# Designing a minibinder against a DUF1320 protein

The surface this binder covers is built from neighboring helices and an adjoining loop on a DUF1320 domain-containing protein from Desulfuromonadales. Leucine, isoleucine and alanine side chains form a nonpolar patch, with charged residues along one side and the loop along the other. A 92-residue minibinder lays its first two helices across it. All structures and binding effects described here are computed, and none has been measured.

Target sequence: MPYSQLADIQERIPEDILLQLTDDADTGSVDEAKVTAAITRGDSEIDAWCGGRYSVPFATVPPIIAELSADLATYYLYSRRQEIIPESRSDRYKANQALLKAISAGQVQLPGAASAKTGATRIEVTSNDRLFNRGSLKGGF

Starting binder: DRILIYLAERAQRLVRKSKGNEELQQFVIRMLEWLARMLRKRGWEEAARLAERIARVFKRNPDDFERLDRMFEELIRMIEEAVEEEEEHHHH

Predicted structure:
């Protein structure tokens, strides 16, 4: 389940810009698959940061995780077309990473999120109750 | 570097989103305490104390949005001024 939706991206990016960033085939419409891919990219990054402390993917998405998902996706969409990324967008991305690092380190605790299972991702040689995931290389199923 | 400005703005927006959700309110308090530690590490003691004050006001009355918004606006202004002052110092 994605942590944010197309509507969240549309709140952040003007529609004409979103069209320019996604419409590789020149269809005249926003390519929602490109938006979904950007969201998936950001969500994977969130899961990579959070997975050592929290059960990922999040079953109930905390509001801050949804906001981070949309912000990361926004950054990735702009990076599709821009040879030079504006400093303000780089700073927002770095702020998102600083917050994710603080969350993963326990410096800012997520409300209501389930803790990661003991040893599931840190003990690769032990099969555990992650439903026969045969490698630590795969996230959810 | 405007990272701390964006983090303060996010905390401000989360205050309203936290209404009626005590666990999310606890997240915002911890985020503000963390922000204060980062501000203090940068040597911006007055801003750090304001962030801590915001956390205390929020903990006591999480629905006091007008007061909290004014306090956040001041915090953000302090950080912006500190960033500008730091940039001017580096150009001298």
């Amino acid at each position: 389940m994605p942590y944010s939706q197309l509507a969240d991206i549309q709140e952040r990016i003007p529609e004409d810009i979103l069209l320019q960033l996604t419409d590789d085939a020149d269809t005249g419409s926003v390519d929602e698959a490109k938006v979904t891919a950007a969201i998936t990219r950001g969500d994977s990054e969130i899961d990579a940061w959070c997975g050592g402390r929290y059960s990922v993917p999040f079953a109930t998405v905390p509001p801050i995780i949804a906001e981070l998902s949309a912000d990361l996706a926004t950054y990735y969409l702009y990076s599709r077309r821009q040879e030079i990324i504006p400093e303000s967008r780089s700073d927002r991305y770095k702020a998102n990473q600083a917050l994710l690092k603080a969350i993963s380190a326990g410096q800012v605790q997520l409300p209501g999120a389930a803790s990661a299972k003991t040893g599931a991702t840190r003990i690769e040689v032990t099969s555990n109750d992650r439903l026969f995931n045969r490698g630590s290389l795969k996230g959810g199923f | 570097d405007r990272i701390l400005i964006y983090l303060a703005e996010r905390a401000q927006r989360l205050v309203r989103k936290s209404k009626g959700n005590e666990e999310l309110q606890q997240f915002v308090i911890r985020m503000l305490e963390w922000l204060a530690r980062m501000l203090r590490k940068r040597g911006w003691e007055e801003a750090a104390r304001l962030a801590e004050r915001i956390a205390r006001v929020f903990k006591r009355n999480p629905d006091d949005f007008e007061r909290l918004d004014r306090m956040f606006e001041e915090l953000i202004r302090m950080i912006e001024e500190a960033v500008e002052e730091e940039e001017e110092h580096h150009h001298h």

Each variant carries one or more binder mutations and is compared with the template, meaning the best design so far.

## Helix 1 and the target's charged edge

Y6F leaves predicted affinity essentially unchanged. The binder's Y6, on helix 1, rests against target D91 and R92, and phenylalanine does the same. The ring appears to supply the contact, with little help from the tyrosine hydroxyl. The starting design remains the template.

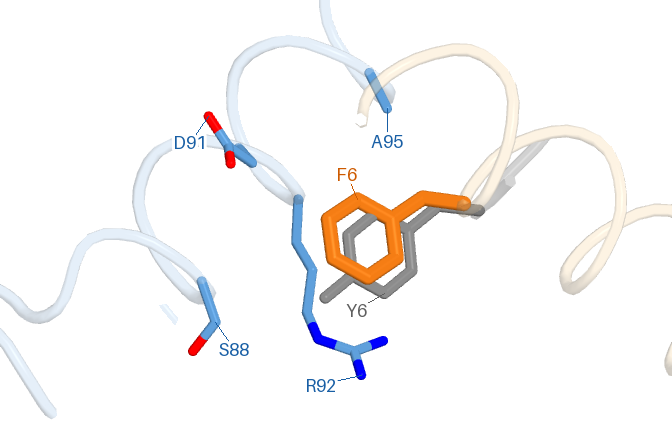
Y6F beside target D91 and R92, with the old side chain in gray, the new one in orange and target residues in blue. Dashes in these pictures mark polar contacts in a single prediction; the text counts only contacts that most of the models share.

## Helix 2 and the nonpolar patch

W34Y+R37P is computed to be strongly unfavorable. In the template, the binder's W34 spreads across target A98, L99, A102, Q107 and V108, while its R37 only grazes Q107. The variant cannot be placed reliably on the target, so its contacts are unknown. Tyrosine offers less nonpolar surface than tryptophan, and proline lacks the backbone NH that a helix uses for hydrogen bonding. Either could be responsible, and neither is kept.

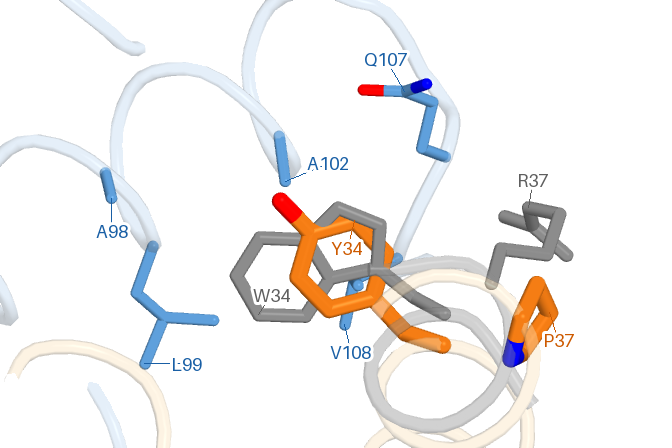
W34Y+R37P with target A98, L99, A102, Q107 and V108.

With L7S+W34Y, computed binding goes down sharply. The binder's L7, on helix 1, lies against target A95 and L99, whereas serine just brushes A95. Tyrosine at 34 keeps target A102, Q107 and V108 but loses A98 and L99. The binder's Y6 also trades target D91 for A95 and a hydrogen bond to D71, and its R10 now touches L99. Thinner coverage of the nonpolar patch is a plausible cause, though the two mutations cannot be separated. Both are dropped.

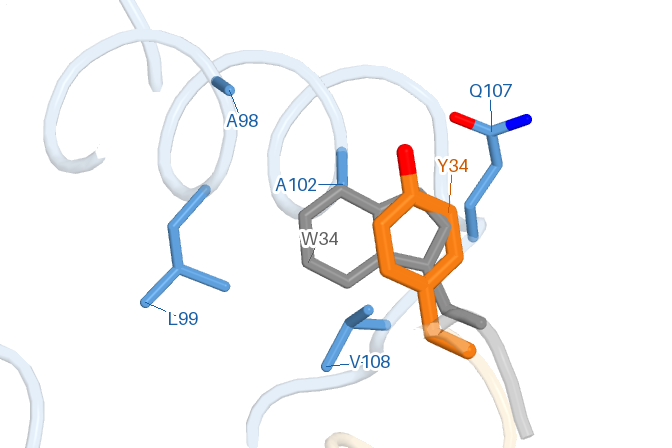
W34Y, from L7S+W34Y, with target A98, L99, A102, Q107 and V108.

## Helix 2 along the target's loop

F27H brings a large decrease in predicted affinity and is discarded. The binder's F27 nestles among target I64, I103, V108, Q109, L110 and P111, where the helices meet the loop. No trustworthy binding arrangement emerges with histidine. One possible reason is that its polar ring would have to shed water in a largely nonpolar recess without finding hydrogen-bond partners.

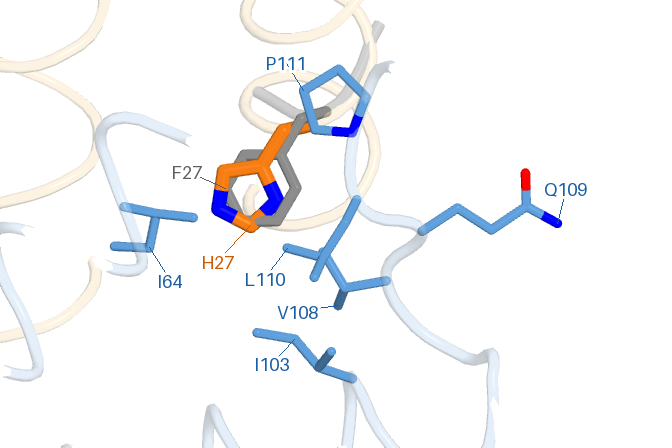
F27H laid onto the template's pose, with target I64, I103 and V108 through P111.

E23N is computed to be favorable and becomes the template. The binder's E23, early in helix 2, touches target P111 and hydrogen bonds to the backbone of G112. Asparagine keeps the proline contact but loses the bond, so the contacts alone do not explain the gain. Removing a negative charge from this spot may be what helps.

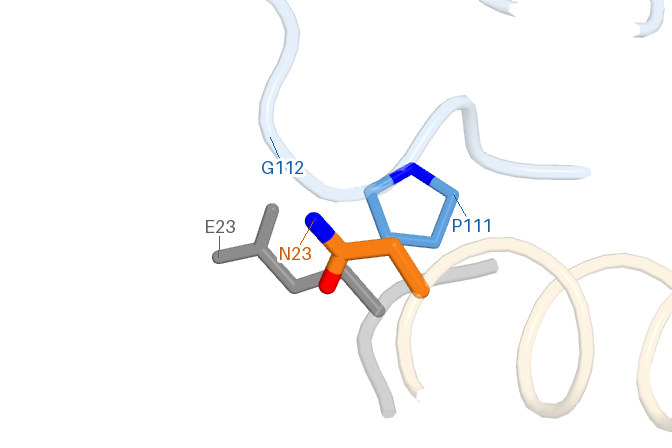
E23N beside target P111 and G112.

## The acidic pair facing helix 1

Computed binding holds about level with R10F. In the template, the binder's R10 forms salt bridges with target E67 and D71 and a hydrogen bond to N96. Phenylalanine gives these up and settles against target I64, E67, L68 and L99. Meanwhile the binder's R13 takes over the salt bridges, though it also comes near the like-charged target R12. New nonpolar contact and a substitute arginine seem to offset the loss. The template keeps R10.

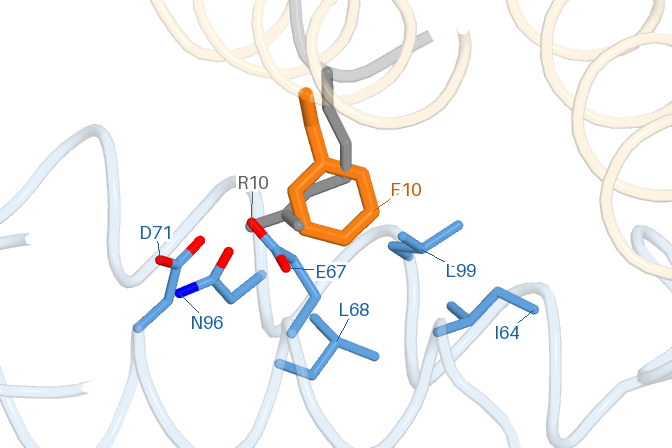
R10F among target I64, E67, L68, D71, N96 and L99.

## The loop's exposed backbone

R30K makes no appreciable difference to predicted affinity and is not adopted. The binder's R30, midway along helix 2, only skims target V108 and Q109, and lysine is equally loose. Neither long, positive side chain seems to find a good partner here.

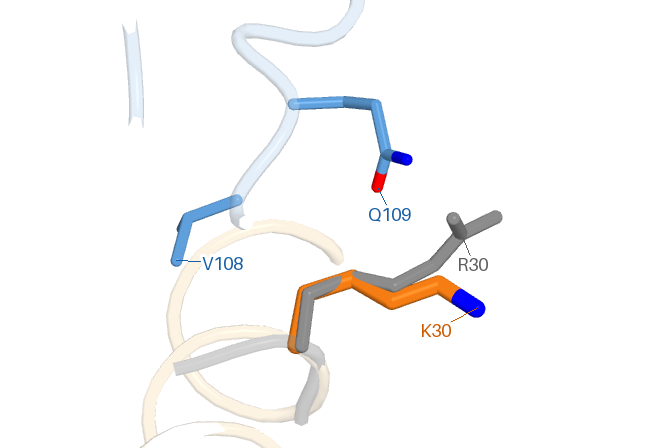
R30K near target V108 and Q109.

Predicted affinity increases with R30S. Where arginine made glancing contact, serine sits snugly against target V108 and Q109 and hydrogen bonds to the Q109 backbone. Loops often leave backbone groups free to pair, and a short side chain with a hydroxyl appears well sized to reach this one. The template now carries E23N+R30S.

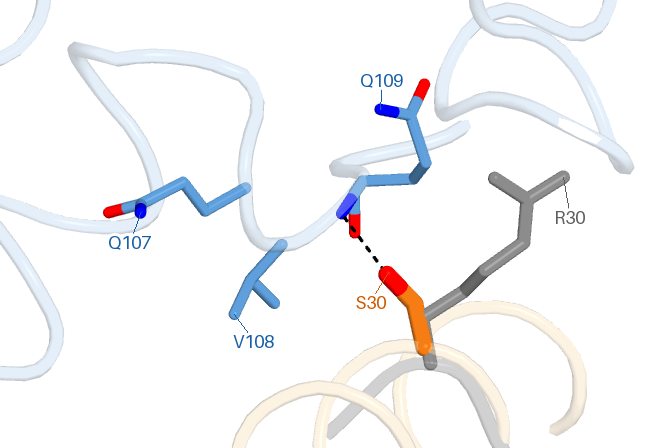
R30S beside target Q107, V108 and Q109.

## The rim of the interface

N21D+F65H is computed to be roughly neutral. Binder position 21, in the loop between helices 1 and 2, grazes target P63 as either asparagine or aspartate. Position 65, on helix 4, has no consistent contact with the target before or after. A backbone hydrogen bond between binder R2 and target D91 disappears. Such peripheral positions plausibly matter little, and the pair is set aside.

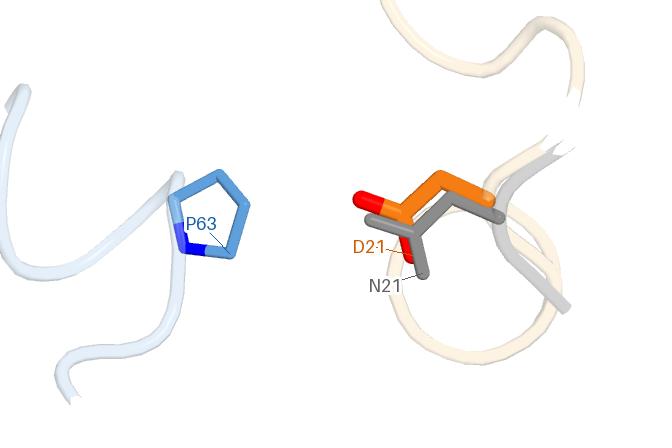
N21D, from N21D+F65H, near target P63.

With R37K, computed binding stays about where it was. In this template, the binder's R37 hydrogen bonds to the backbone of target Q107, while lysine makes no lasting contact. At the binder's N-terminus, R2 loses its bond to target D91, but D1 also ends its close approach to that like charge. These exposed interactions appear to add little on balance, and R37 stays.

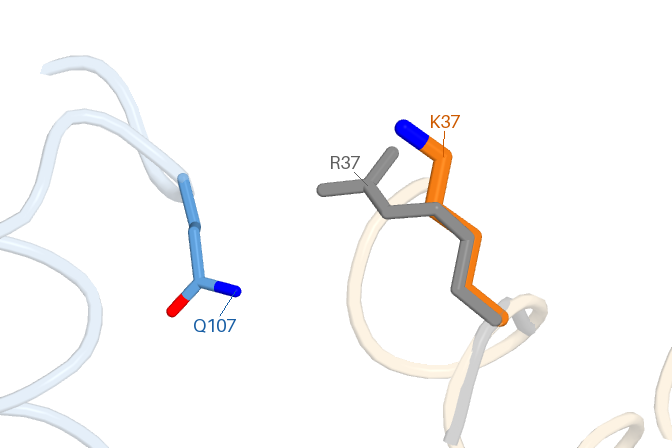
R37K near target Q107.

## Where the target's helices meet its loop

F27G leaves predicted affinity about the same. The template's F27 contacts target I64, L99, I103, V108 and L110, whereas glycine only lightly meets I64, V108, Q109 and P111. Other binder residues adjust: L14 gains contact with target I64, R13 forms a salt bridge with E67, and R10 shifts from I64 toward E67. Binder S30 loses target V108, and binder R37 loses its bond to Q107.

The rearrangement may compensate for the missing ring. It also suggests that histidine's problem was polar bulk more than the absence of phenylalanine, although the templates differ. Glycine is not retained.

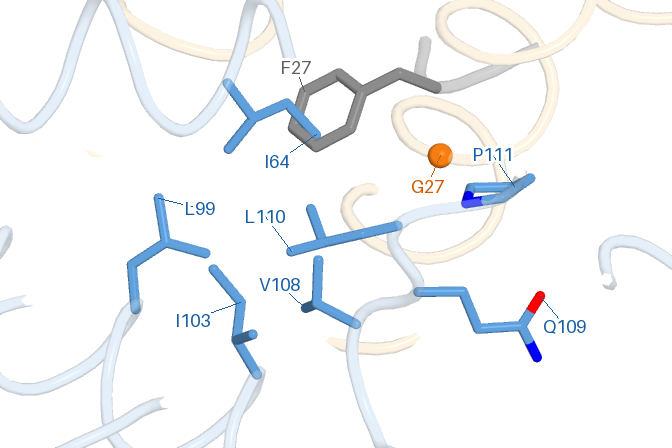
F27G with target I64, L99, I103 and V108 through P111.

For Q26K, the computed effect on binding is negligible. Glutamine and lysine both lean on target P111 from helix 2, probably through the nonpolar stems they have in common. The added charge brings no new contact, and the template is unchanged.

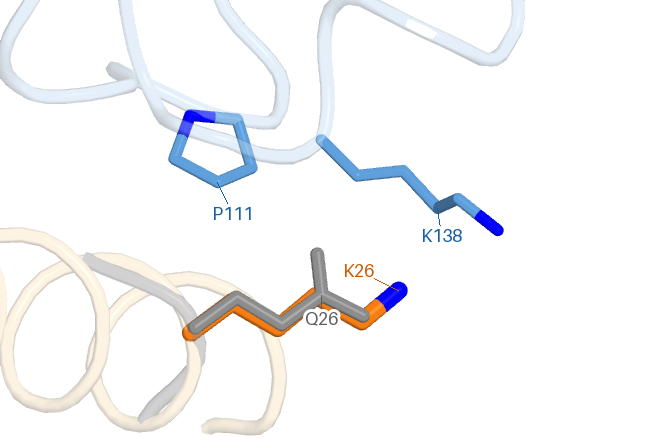
Q26K with target P111 and K138.

Computed binding goes up with N21D+F27A. Binder position 21 still just brushes target P63. Alanine at 27 gives up the ring's extensive contacts and lightly touches target V108, Q109 and P111. As with glycine, binder L14 gains target I64 and binder R13 pairs with E67, and this time binder M31 also reaches V108. The binder loses its R10 contact with I64, its S30 contact with V108 and its R37 bond to Q107.

Alanine may allow the same resettling as glycine while supporting the helix better. N21D was neutral alongside F65H, but neither of the present mutations is tested alone, so the gain belongs to the pair. Both enter the template.

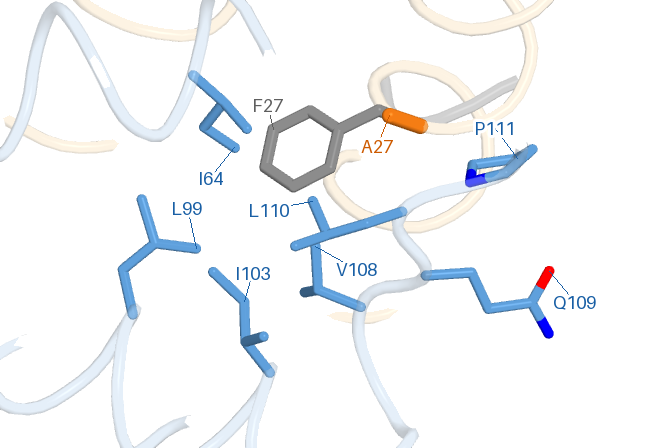
F27A, from N21D+F27A, with target I64, L99, I103 and V108 through P111.

## The two ends of helix 2

N23R neither raises nor lowers predicted affinity noticeably. Asparagine touches target P111, and the longer arginine extends to G112 as well. That a neutral and a positive residue fare alike fits the idea that losing glutamate's charge was the useful change here. The template keeps N23.

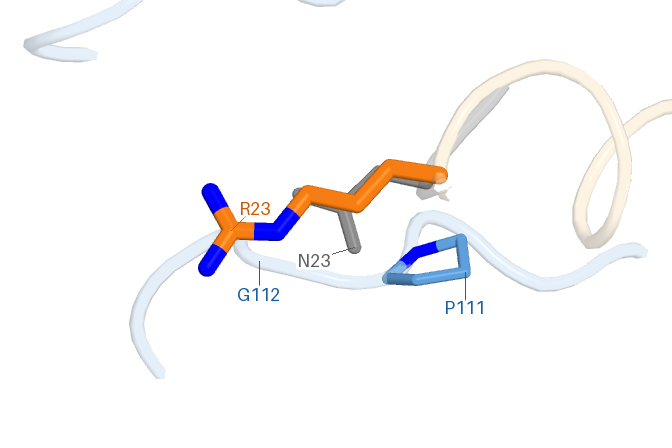
N23R beside target P111 and G112.

R37M is computed to be about neutral and is left out. In the current template, the binder's R37 makes only slight contact with target Q107, and methionine matches it. A positive charge seems unnecessary at this edge.

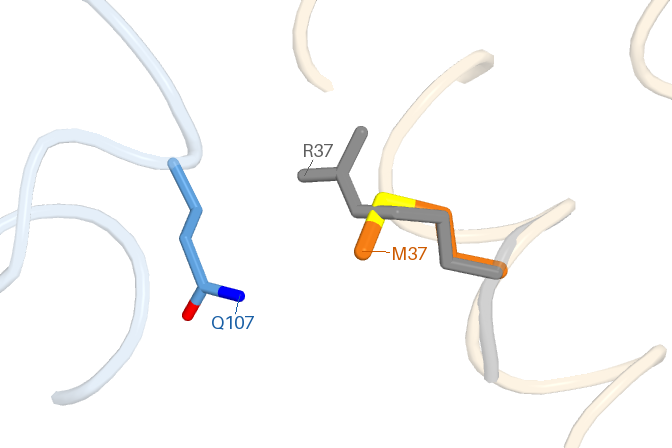
R37M near target Q107.

Predicted affinity is similarly steady with R37N. The shorter asparagine gives up arginine's light touch on target Q107 and finds no regular partner, which suggests that the contact is worth little. It is not carried forward.

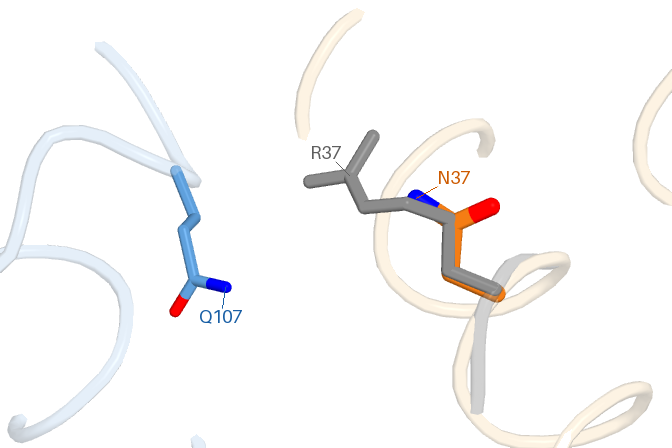
R37N near target Q107.

With R37H, computed binding again shows no clear change. Histidine does not keep arginine's faint contact with target Q107, and binder D1 is no longer close to the like-charged target D91. Position 37 probably faces mostly solvent, where many side chains can fit. Arginine remains.

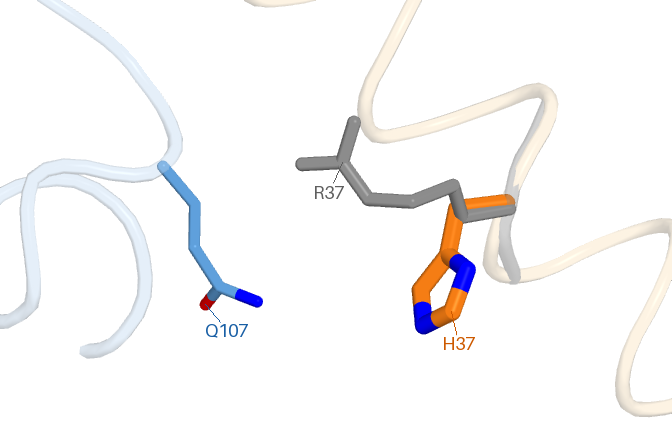
R37H near target Q107.

## Helix 1 beside target E67

K17R has little effect on predicted affinity. Lysine and arginine each form a salt bridge from helix 1 to target E67, so either positive group appears to serve. Here too, binder D1 loses its proximity to target D91. The template keeps K17.

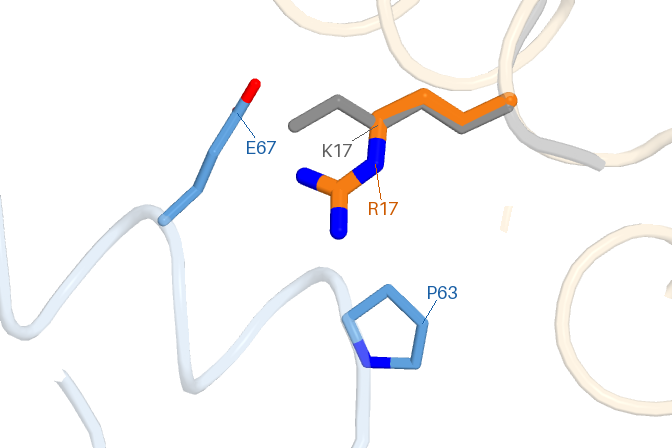
K17R with target P63 and E67.

## What this target wants from a binder

The best design overall carries N21D+E23N+F27A+R30S. Its predicted affinity is far higher than that of the starting binder, and its interface is modelled with confidence.

Final binder: DRILIYLAERAQRLVRKSKGDENLQQAVISMLEWLARMLRKRGWEEAARLAERIARVFKRNPDDFERLDRMFEELIRMIEEAVEEEEEHHHH

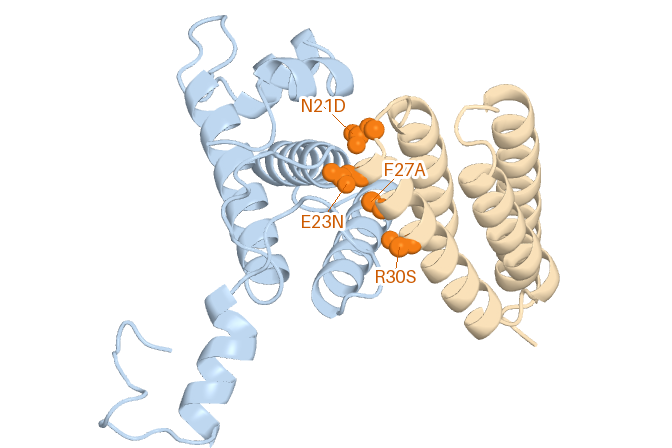
The final complex, with the target in pale blue, the binder in pale orange and the side chains that differ from the start as orange spheres.

The predictions favor nonpolar side chains over the target's central patch. The binder's W34 covers target A98, L99, A102, Q107 and V108, with binder M31 alongside on L99 and V108. Binder I3 and L7 meet target A95, L14 meets I64, and L24 meets P63. Of these, only L7 and W34 were mutated, and never alone, so the case for the rest comes from their modelled contacts.

Along the charged edge, the favored design sets binder R10, R13 and K17 against target E67, with R10 also reaching D71 and N96. There is some latitude: position 17 takes lysine or arginine, position 10 accepts phenylalanine, and either tyrosine or phenylalanine serves at 6.

Beside the target's loop, the predictions favor serine at binder position 30 to bond with the Q109 backbone, asparagine or arginine over glutamate at 23, and alanine at 27 when paired with D21. Binder position 26 accepts lysine, and 37 tolerates varied side chains. What the predictions advise against is histidine at 27, and tyrosine at 34 combined with either serine at 7 or a proline at 37 in helix 2.